# Nanobody substitutions against a PadR-family regulator

The target was a PadR-family DNA-binding transcriptional regulator from Bacillales, possibly a single domain of it.

Target sequence: MIPISHEVYRMDRELMKGSIDILLLSEIITQDKYGFEIMESLKKKSADTYYMSEGTLYTALKRNELKGLVVSYWTKVKGSGRRKYYHITDAGCTQLIKQLAEWQKLNSIIRRCSALNEKSSC

Starting nanobody, numbered sequentially: DVQLVESGGGLVQPGGSLRLSCAASESILGNSLMAWYRQGPGEQRELVAVIITPGRLHYADSVKGRFTISRDNAKNMVYLLMSNLRPEDTAVYYCNRLWSGPWGQGTQVTVSS

Backbone model:
């Protein structure tokens, strides 16, 4: 019997671009988090199929902070270090809820257009 | 696959109160934003309330101050307490995860004098 090699599967990065803000806001809506925590949570939840880079993460965090959708604060950690935590604002919660509804509509459209069953239409 | 069953609807006079219940077939705690929606005659389904955590809730403007969403994690239940009901609240009410389908049958709420 010949062993079958298992390749590591990763999500298409272009497809994931459209969901960066949804993923980011979803991570901090349940609990305030700092940047590394967000990246590790997404990696774990995707079963290691998605890795958000620091560049992508902090660009998105800055964009959402400028829009008033998140705020940040510093927390002292052991020693002389400090850690920047992010908190979703009420406006951020409203935006996330709207974005998730739009994602559901998009998912429905894609299913209808790609379905082989009866009554599908675009 | 999670099944959601809505109950608690009925006929009520304007100004009255009802509590809707949503029973889930599997645990939905901690990983999902739960929501109540409603659909009136000839209308599109609209979002009514969302619960993220017990301290973080979202309501449609039309129901703020009158409706309260809550959940009981031990019983795997989500609730909608409706107070000061008005005729425009007449609809079939559905619970669901915020971005999820499929939809249950819903529970009819009718507010009529």
């Amino acid at each position: 019997m010949i062993p079958i090699s298992h390749e590591v599967y990763r999500m298409d990065r272009e497809l994931m671009k459209g969901s960066i803000d949804i993923l980011l806001l979803s991570e901090i809506i349940t609990q305030d988090k700092y940047g590394f925590e967000i990246m590790e949570s997404l990696k774990k939840k995707s079963a290691d199929t998605y890795y958000m880079s620091e560049g992508t993460l902090y660009t998105a965090l800055k964009r959402n902070e400028l829009k008033g959708l998140v705020v940040s604060y510093w927390t002292k950690v052991k020693g002389s270090g400090r850690r920047k935590y992010y908190h979703i604002t009420d406006a951020g919660c409203t935006q996330l809820i709207k974005q998730l509804a739009e994602w559901q509509k998009l998912n429905s459209i894609i299913r209808r257009c790609s379905a082989l069953n009866e009554k599908s239409s675009c | 696959d999670v099944q959601l069953v809505e109950s608690g609807g009925g006929l009520v006079q304007p100004g009255g109160s009802l509590r809707l219940s949503c029973a889930a077939s599997e645990s939905i705690l901690g990983n999902s934003l739960m929501a109540w929606y409603r659909q009136g005659p000839g209308e599109q389904r609209e979002l009514v309330a969302v619960i993220i955590t017990p301290g973080r809730l979202h309501y449609a403007d039309s129901v703020k101050g009158r409706f309260t969403i809550s959940r009981d994690n031990a019983k795997n239940m989500v609730y909608l307490l409706m107070s000061n009901l008005r005729p425009e609240d007449t609809a079939v009410y559905y619970c669901n995860r915020l971005w999820s389908g499929p939809w249950g049958q819903g529970t009819q709420v009718t507010v009529s004098s």

All structures and outcomes described here were computed with a structural model and are likely, but unmeasured, predictions.

## 1. Leu33Gln

Leu33, in the binder's CDR1, grazed the target's Ile29. The Leu33Gln mutant was a poorer predicted binder than the starting design and could not be placed reliably on the target. A polar amide probably suited this hydrophobic neighbour less well.

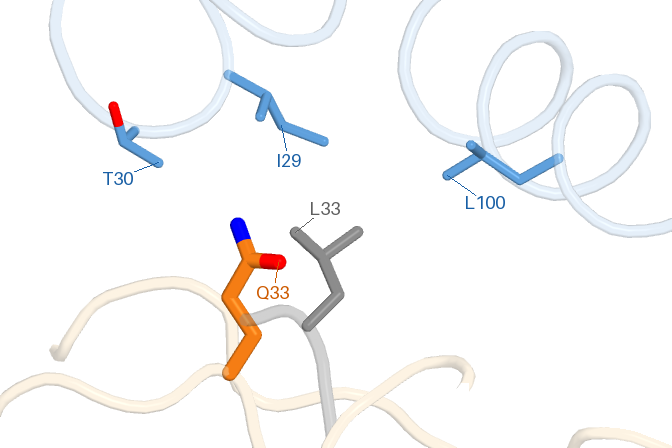
Leu33Gln near Ile29, Thr30 and Leu100, with the old side chain gray, the new one orange and target residues blue. Dashes in these pictures mark polar contacts in a single prediction; the text counts only contacts that most of the models share.

## 2. Arg56Tyr + Leu98Tyr

Arg56 in CDR2 hydrogen-bonded to the target's His87 and Ile88 backbone and lay against Ile88 and Cys93, while Leu98 in CDR3 met target Ile97 and Leu100. Replacing both gave a poorer predicted binder. Its pose was uncertain, and either tyrosine could have been responsible.

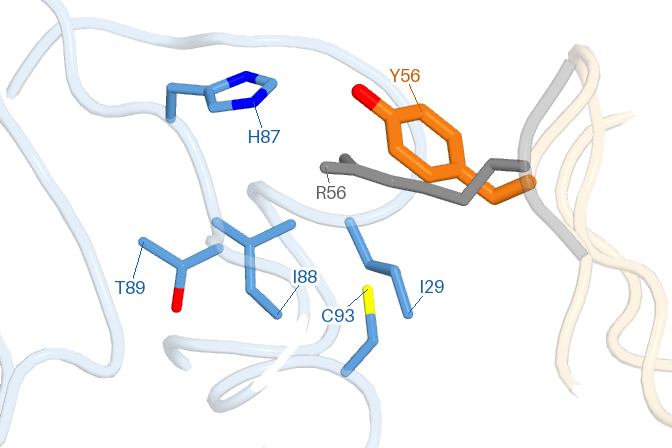
Arg56Tyr, laid onto the earlier pose, near target His87, Ile88 and Cys93.

## 3. Arg56Tyr

This mutant changed only Arg56, the binder's link to the target strand carrying His87 and Ile88. It was a poorer predicted binder, with no dependable pose. A rigid phenol probably could not reproduce the hydrogen bonds of arginine's flexible, charged side chain.

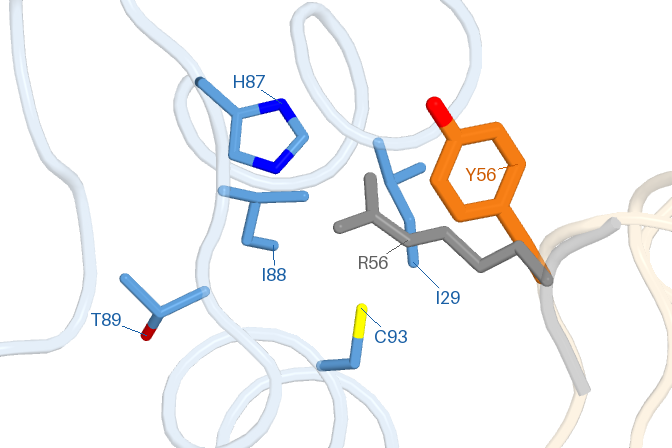
Arg56Tyr alone, laid onto the earlier pose, near target His87 and Ile88.

## 4. Arg56Trp

Tryptophan took the place of the same strand-binding arginine. A poorer predicted binder resulted, again without a settled position. Aromatic bulk apparently did not compensate for the guanidinium group.

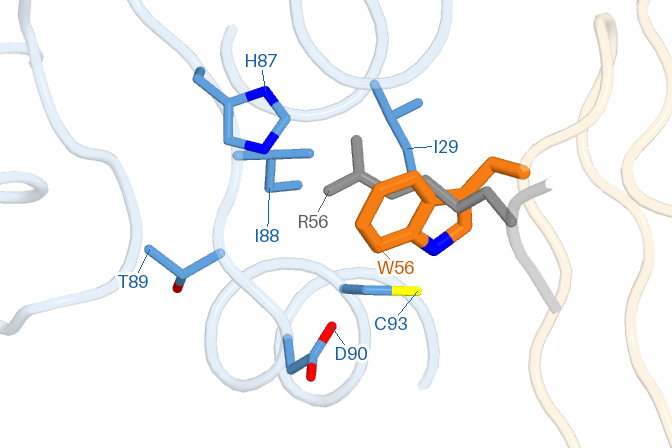
Arg56Trp near target His87, Ile88, Asp90 and Cys93.

## 5. Arg56Gln + Gly101Ala

Replacement of Arg56 was paired with a substitution at CDR3's Gly101, which had no consistent target contact. The mutant was a poorer predicted binder and could not be docked with confidence. Glutamine may have lacked the necessary reach or charge, although the alanine's effect was not separated.

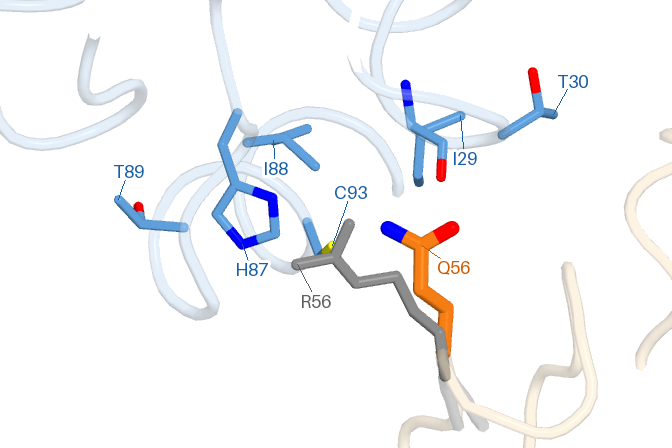
Arg56Gln, laid onto the earlier pose, near target His87, Ile88 and Cys93.

## 6. Leu98Ser + Gly101Tyr

Within CDR3, Leu98 rested against the target's Ile97 and Leu100, whereas Gly101 had no steady partner. Together these substitutions made a poorer predicted binder, whose placement was unresolved. Serine may have left the hydrophobic patch uncovered, or tyrosine may have crowded the loop.

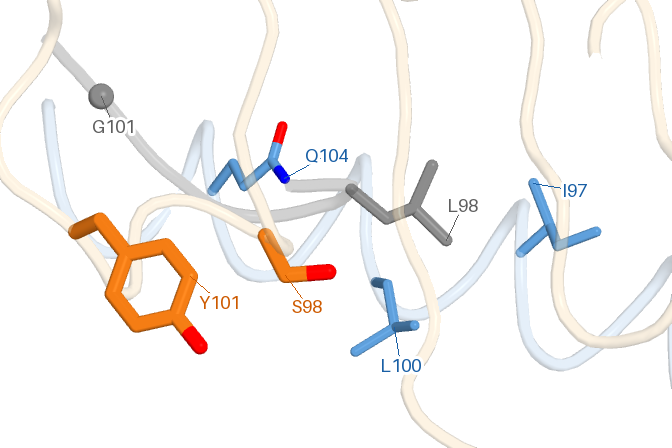
Leu98Ser + Gly101Tyr near target Ile97, Leu100 and Gln104.

## 7. Leu33Ile + Ile52Lys

Both original residues faced the target's Ile29, Leu33 loosely and CDR2's Ile52 closely. This mutant was a much poorer predicted binder. No reliable pose emerged, and a charge beside Ile29 seemed a likelier cause than the exchange of leucine for its isomer.

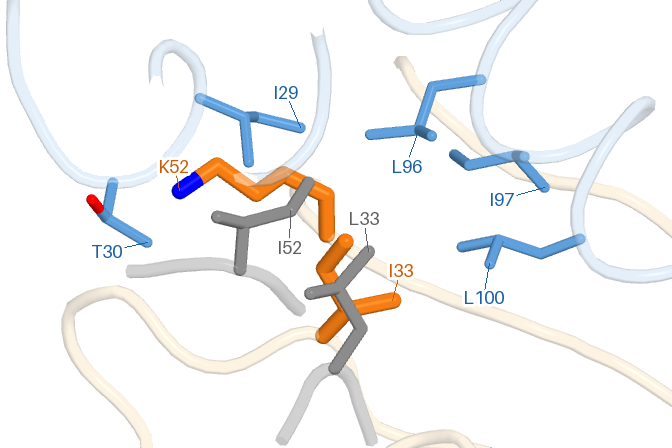
Leu33Ile + Ile52Lys near target Ile29, Leu96, Ile97 and Leu100.

## 8. Trp99Glu

Trp99 in CDR3 leaned on the target's Leu100. With glutamate there, the mutant was a comparable predicted binder, and the starting design was retained. Glu99 only brushed Leu100, suggesting that the large indole had contributed little overall.

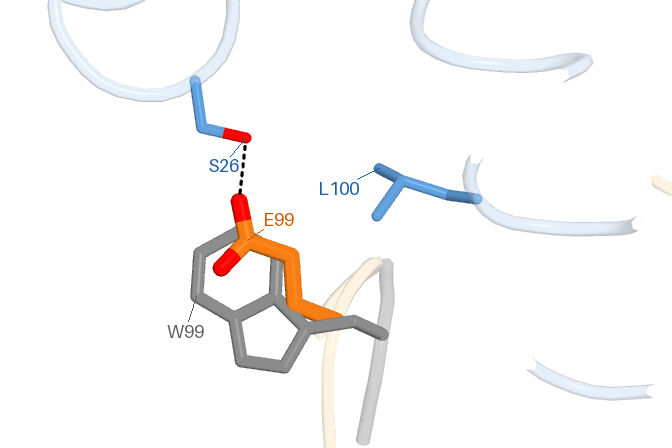
Trp99Glu near target Ser26 and Leu100, with the old binder laid onto the new pose.

## 9. Leu33Ile + Trp99Tyr

Leu33 lightly contacted target Ile29, and Trp99 covered target Leu100. The mutant was neither a better nor a poorer predicted binder and was not kept. Ile33 remained peripheral, while Tyr99 preserved the Leu100 contact and hydrogen-bonded to target Ser26, without evident benefit. This tolerance of Ile33 further implicated the lysine in mutant 7.

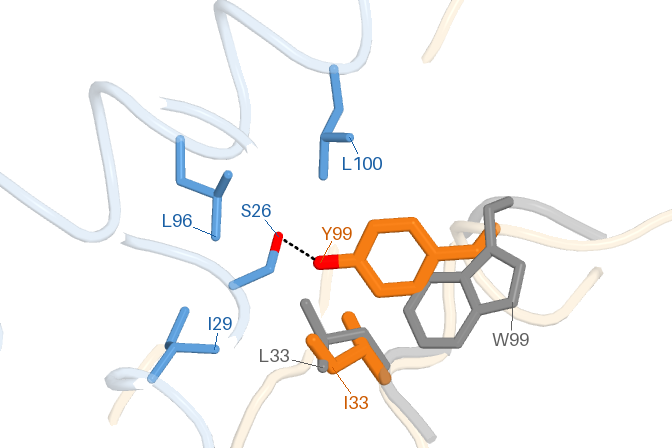
Leu33Ile + Trp99Tyr near target Ser26, Ile29 and Leu100, with the old binder laid onto the new pose.

## 10. Thr53Val + Arg56Asn

In CDR2, Thr53 skimmed the target's Thr30, and Arg56 bonded to its His87 and Ile88. The combination was a poorer predicted binder with an indeterminate pose. The earlier results made loss of arginine a sufficient explanation, leaving valine's effect unknown.

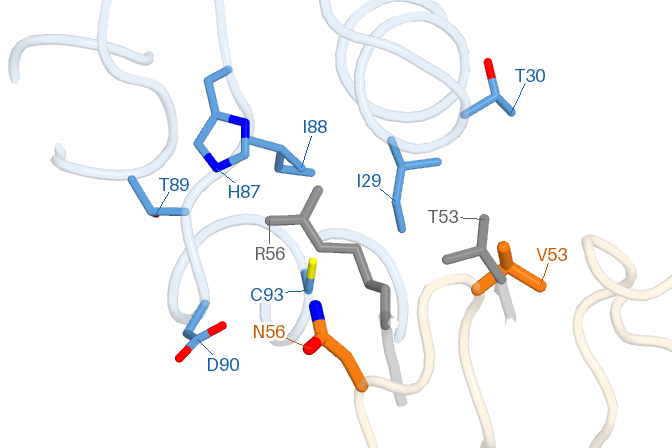
Thr53Val + Arg56Asn near target Thr30, His87 and Ile88.

## 11. His58Phe + Trp99Pro

His58 in CDR2 lay against the target's helical Thr94 and Ile97, and Trp99 against its Leu100. This pair produced a better predicted binder, which became the best design so far.

Phe58 kept histidine's partners. Pro99 met target Leu100 and Trp103, and its backbone hydrogen-bonded to target Gln104. The binder's framework Tyr37 and CDR3 Asn96 also gained bonds to Gln104, although Leu98 left Leu100. Proline may have shaped CDR3 to fit the helix, and phenylalanine may have suited Ile97, but neither was tested alone.

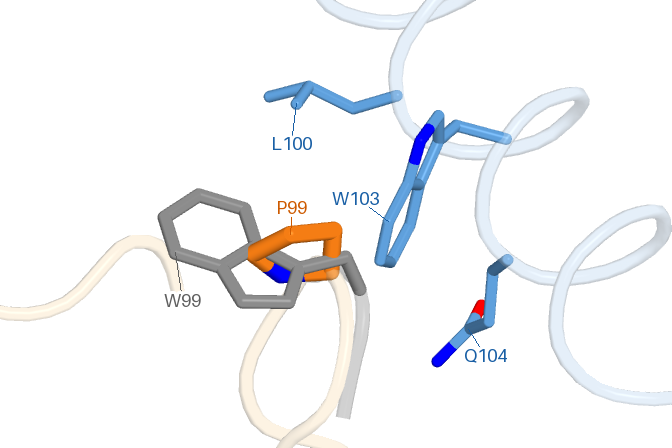
Trp99Pro near target Leu100, Trp103 and Gln104.

## 12. Leu33Ile + Gly101Thr

Leu33 now grazed target Leu100, and Gly101 still lacked a regular partner. The mutant was a better predicted binder and replaced the best design so far.

Thr101 settled against the target's Gln104 and Asn107, while Ile33 lightly touched its Leu96 and Leu100. The backbone bond to Gln104 passed from binder Pro99 to Ser100. Small, polar threonine plausibly extended the interface along the helix, though isoleucine may have contributed.

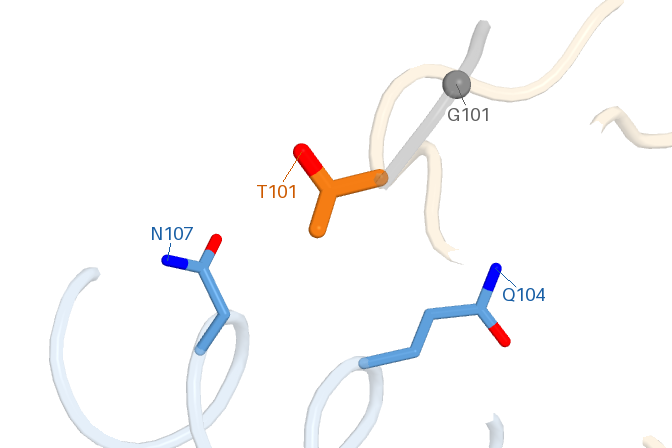
Gly101Thr near target Gln104 and Asn107, with the old binder laid onto the new pose.

## 13. Pro99Gln + Thr101Ile

Pro99 contacted the target's Leu100 and Trp103, and Thr101 its Gln104 and Asn107. Exchanging both yielded a much poorer predicted binder.

Gln99 retained only Leu100, and Ile101 had no stable contact. Although Phe58 gained target Cys93, Gln104 lost its bonds to Tyr37 and Asn96 and its contact with the binder's own Trp103. A looser loop, the missing hydroxyl or both could have been responsible.

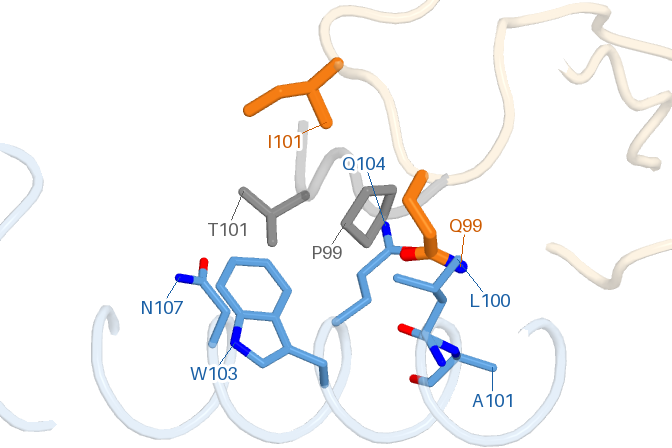
Pro99Gln + Thr101Ile near target Leu100, Trp103, Gln104 and Asn107.

## 14. Ile52Trp + Thr101Gln

Ile52 sat among the target's Ile29, Cys93 and Ile97, while Thr101 adjoined its Gln104 and Asn107. Relative to the best design so far, this was a much poorer predicted binder. It had no trustworthy pose, perhaps because tryptophan overfilled the hydrophobic site, although glutamine could also have interfered.

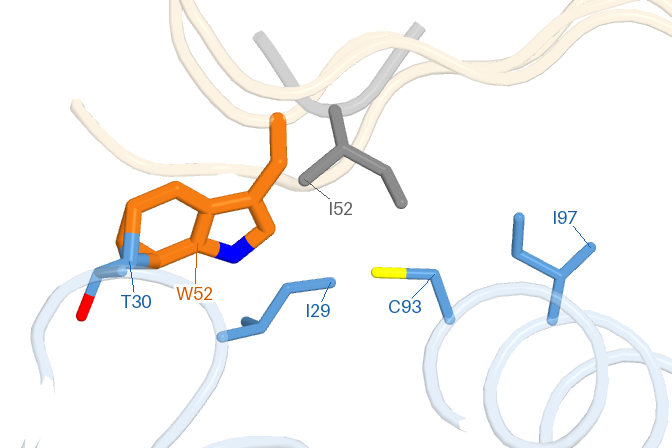
Ile52Trp near target Ile29, Cys93 and Ile97.

## 15. Pro99Ala + Ser100Asp

Pro99 rested on target Leu100 and Trp103, and the backbone of Ser100 bonded to target Gln104. A much poorer predicted binder followed from these substitutions.

Ala99 touched Leu100 and Gln104 but not Trp103, and Asp100 only skimmed Gln104. Asn96 and Thr101 lost their Gln104 contacts, and Ile52 left target Ile97, while Phe58 gained Cys93. As in mutant 13, removing proline may have loosened CDR3, but aspartate's share was unknown.

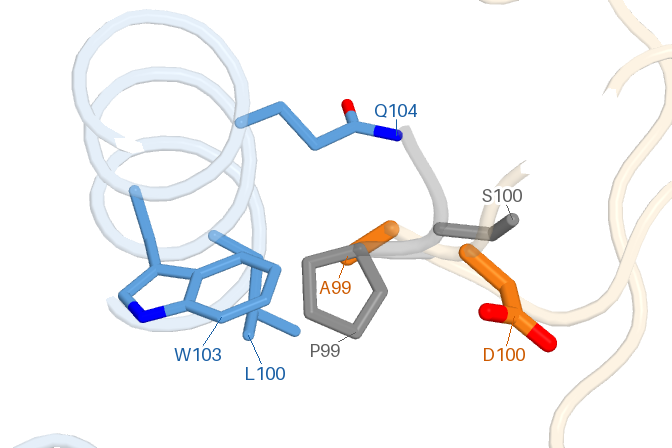
Pro99Ala + Ser100Asp near target Leu100, Trp103 and Gln104.

## 16. Asn96Val

The binder's Asn96 hydrogen-bonded to the target's Gln104. Valine alone made the mutant a much poorer predicted binder.

Val96 made no lasting contact, Tyr37 lost its Gln104 bond, and Ile52 withdrew from target Cys93 and Ile97. A new bond from the Thr101 backbone to Gln104 did not compensate. The asparagine amide therefore seemed to organise a polar network that valine could not support.

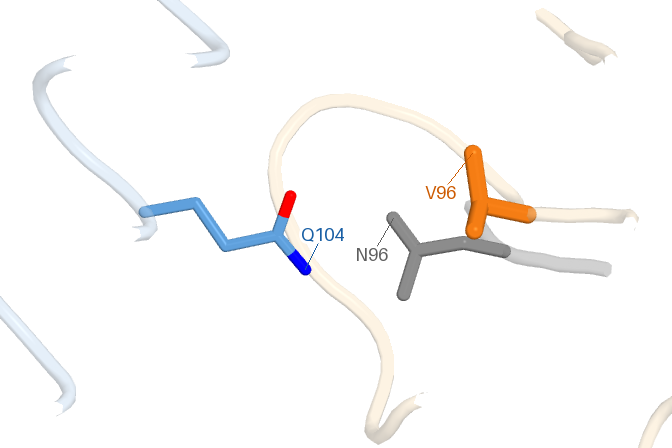
Asn96Val near target Gln104.

## 17. Pro54Asp

Pro54 in CDR2 had no persistent contact with the target. The aspartate mutant was a better predicted binder and was carried forward.

Asp54 also made no steady contact. Elsewhere, Ile33 closed against target Ile29, Thr53 bonded to the Ile29 backbone, and Phe58 reached Cys93. Ile52 left Ile97, and Arg56 no longer pressed against Ile88 or Cys93. These mixed changes did not clearly explain the gain, which may have reflected a reshaped loop.

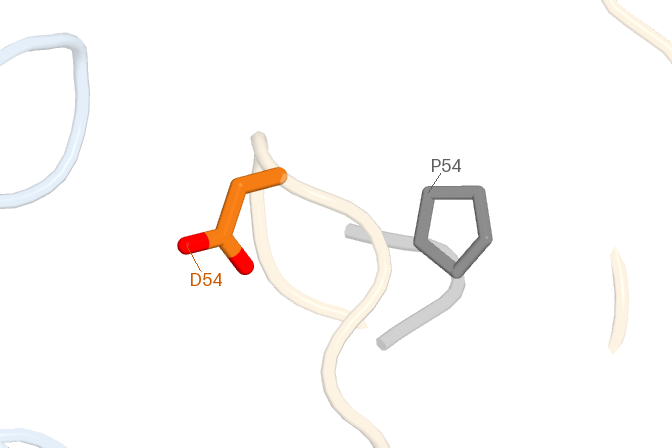
Pro54Asp, with the old binder laid onto the new pose and no target residue close enough to draw.

## 18. Thr53Pro

Thr53 now hydrogen-bonded to the target's Ile29 backbone and lay against its Thr30. Proline gave a better predicted binder, and the substitution was kept.

Pro53 preserved the Thr30 contact but not the hydrogen bond, and Ile52 lost target Cys93. Contacts alone did not account for the improvement; proline may have stiffened CDR2 in a suitable shape.

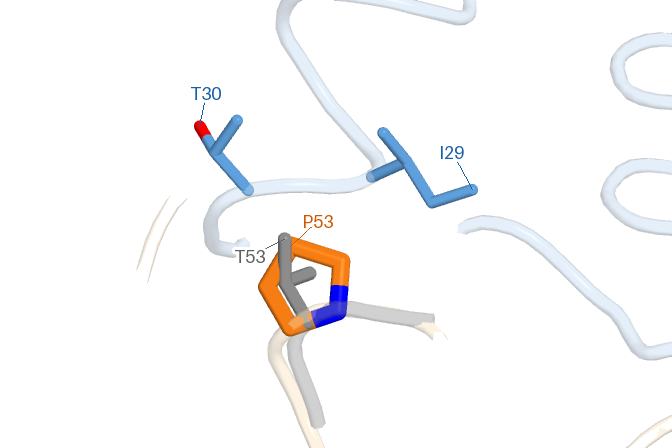
Thr53Pro near target Ile29 and Thr30.

## The resulting design

Mutant 18, carrying Leu33Ile + Thr53Pro + Pro54Asp + His58Phe + Trp99Pro + Gly101Thr, was the best overall. It was a much better predicted binder than the starting design and had a confidently modelled interface.

Final sequence: DVQLVESGGGLVQPGGSLRLSCAASESILGNSIMAWYRQGPGEQRELVAVIIPDGRLFYADSVKGRFTISRDNAKNMVYLLMSNLRPEDTAVYYCNRLPSTPWGQGTQVTVSS

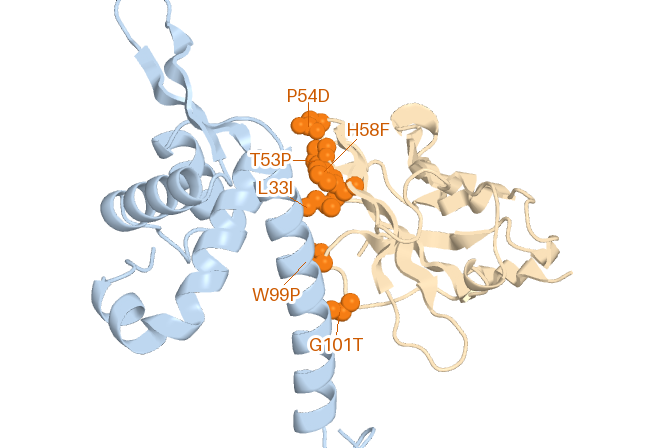
The final complex, with the target pale blue, the binder pale orange and substituted side chains as orange spheres.

## What the predictions favored

The predictions favored hydrophobic side chains over the target's helical patch: binder Ile33 and Ile52 against Ile29, Val50 and Phe58 against Ile97, and Leu98 and Pro99 against Leu100. Polar groups flanked this patch. On one side, binder Arg56 bonded to the target's Ile88 backbone and, in the final design, formed a salt bridge with Asp90. On the other, binder Tyr37, Asn96 and the Ser100 backbone bonded to target Gln104, while Thr101 touched Asn107 and hydrogen-bonded to Arg111. Loop shape also appeared to matter, with proline favored at binder positions 53 and 99 and aspartate over proline at 54.

The clearest substitutions to avoid were aromatic replacements of Arg56, glutamine at binder position 33 and valine in place of Asn96. Evidence from paired substitutions also argued, less firmly, against neutral amides at 56, charge or bulk at 52, and replacing Leu98, Pro99 or Thr101.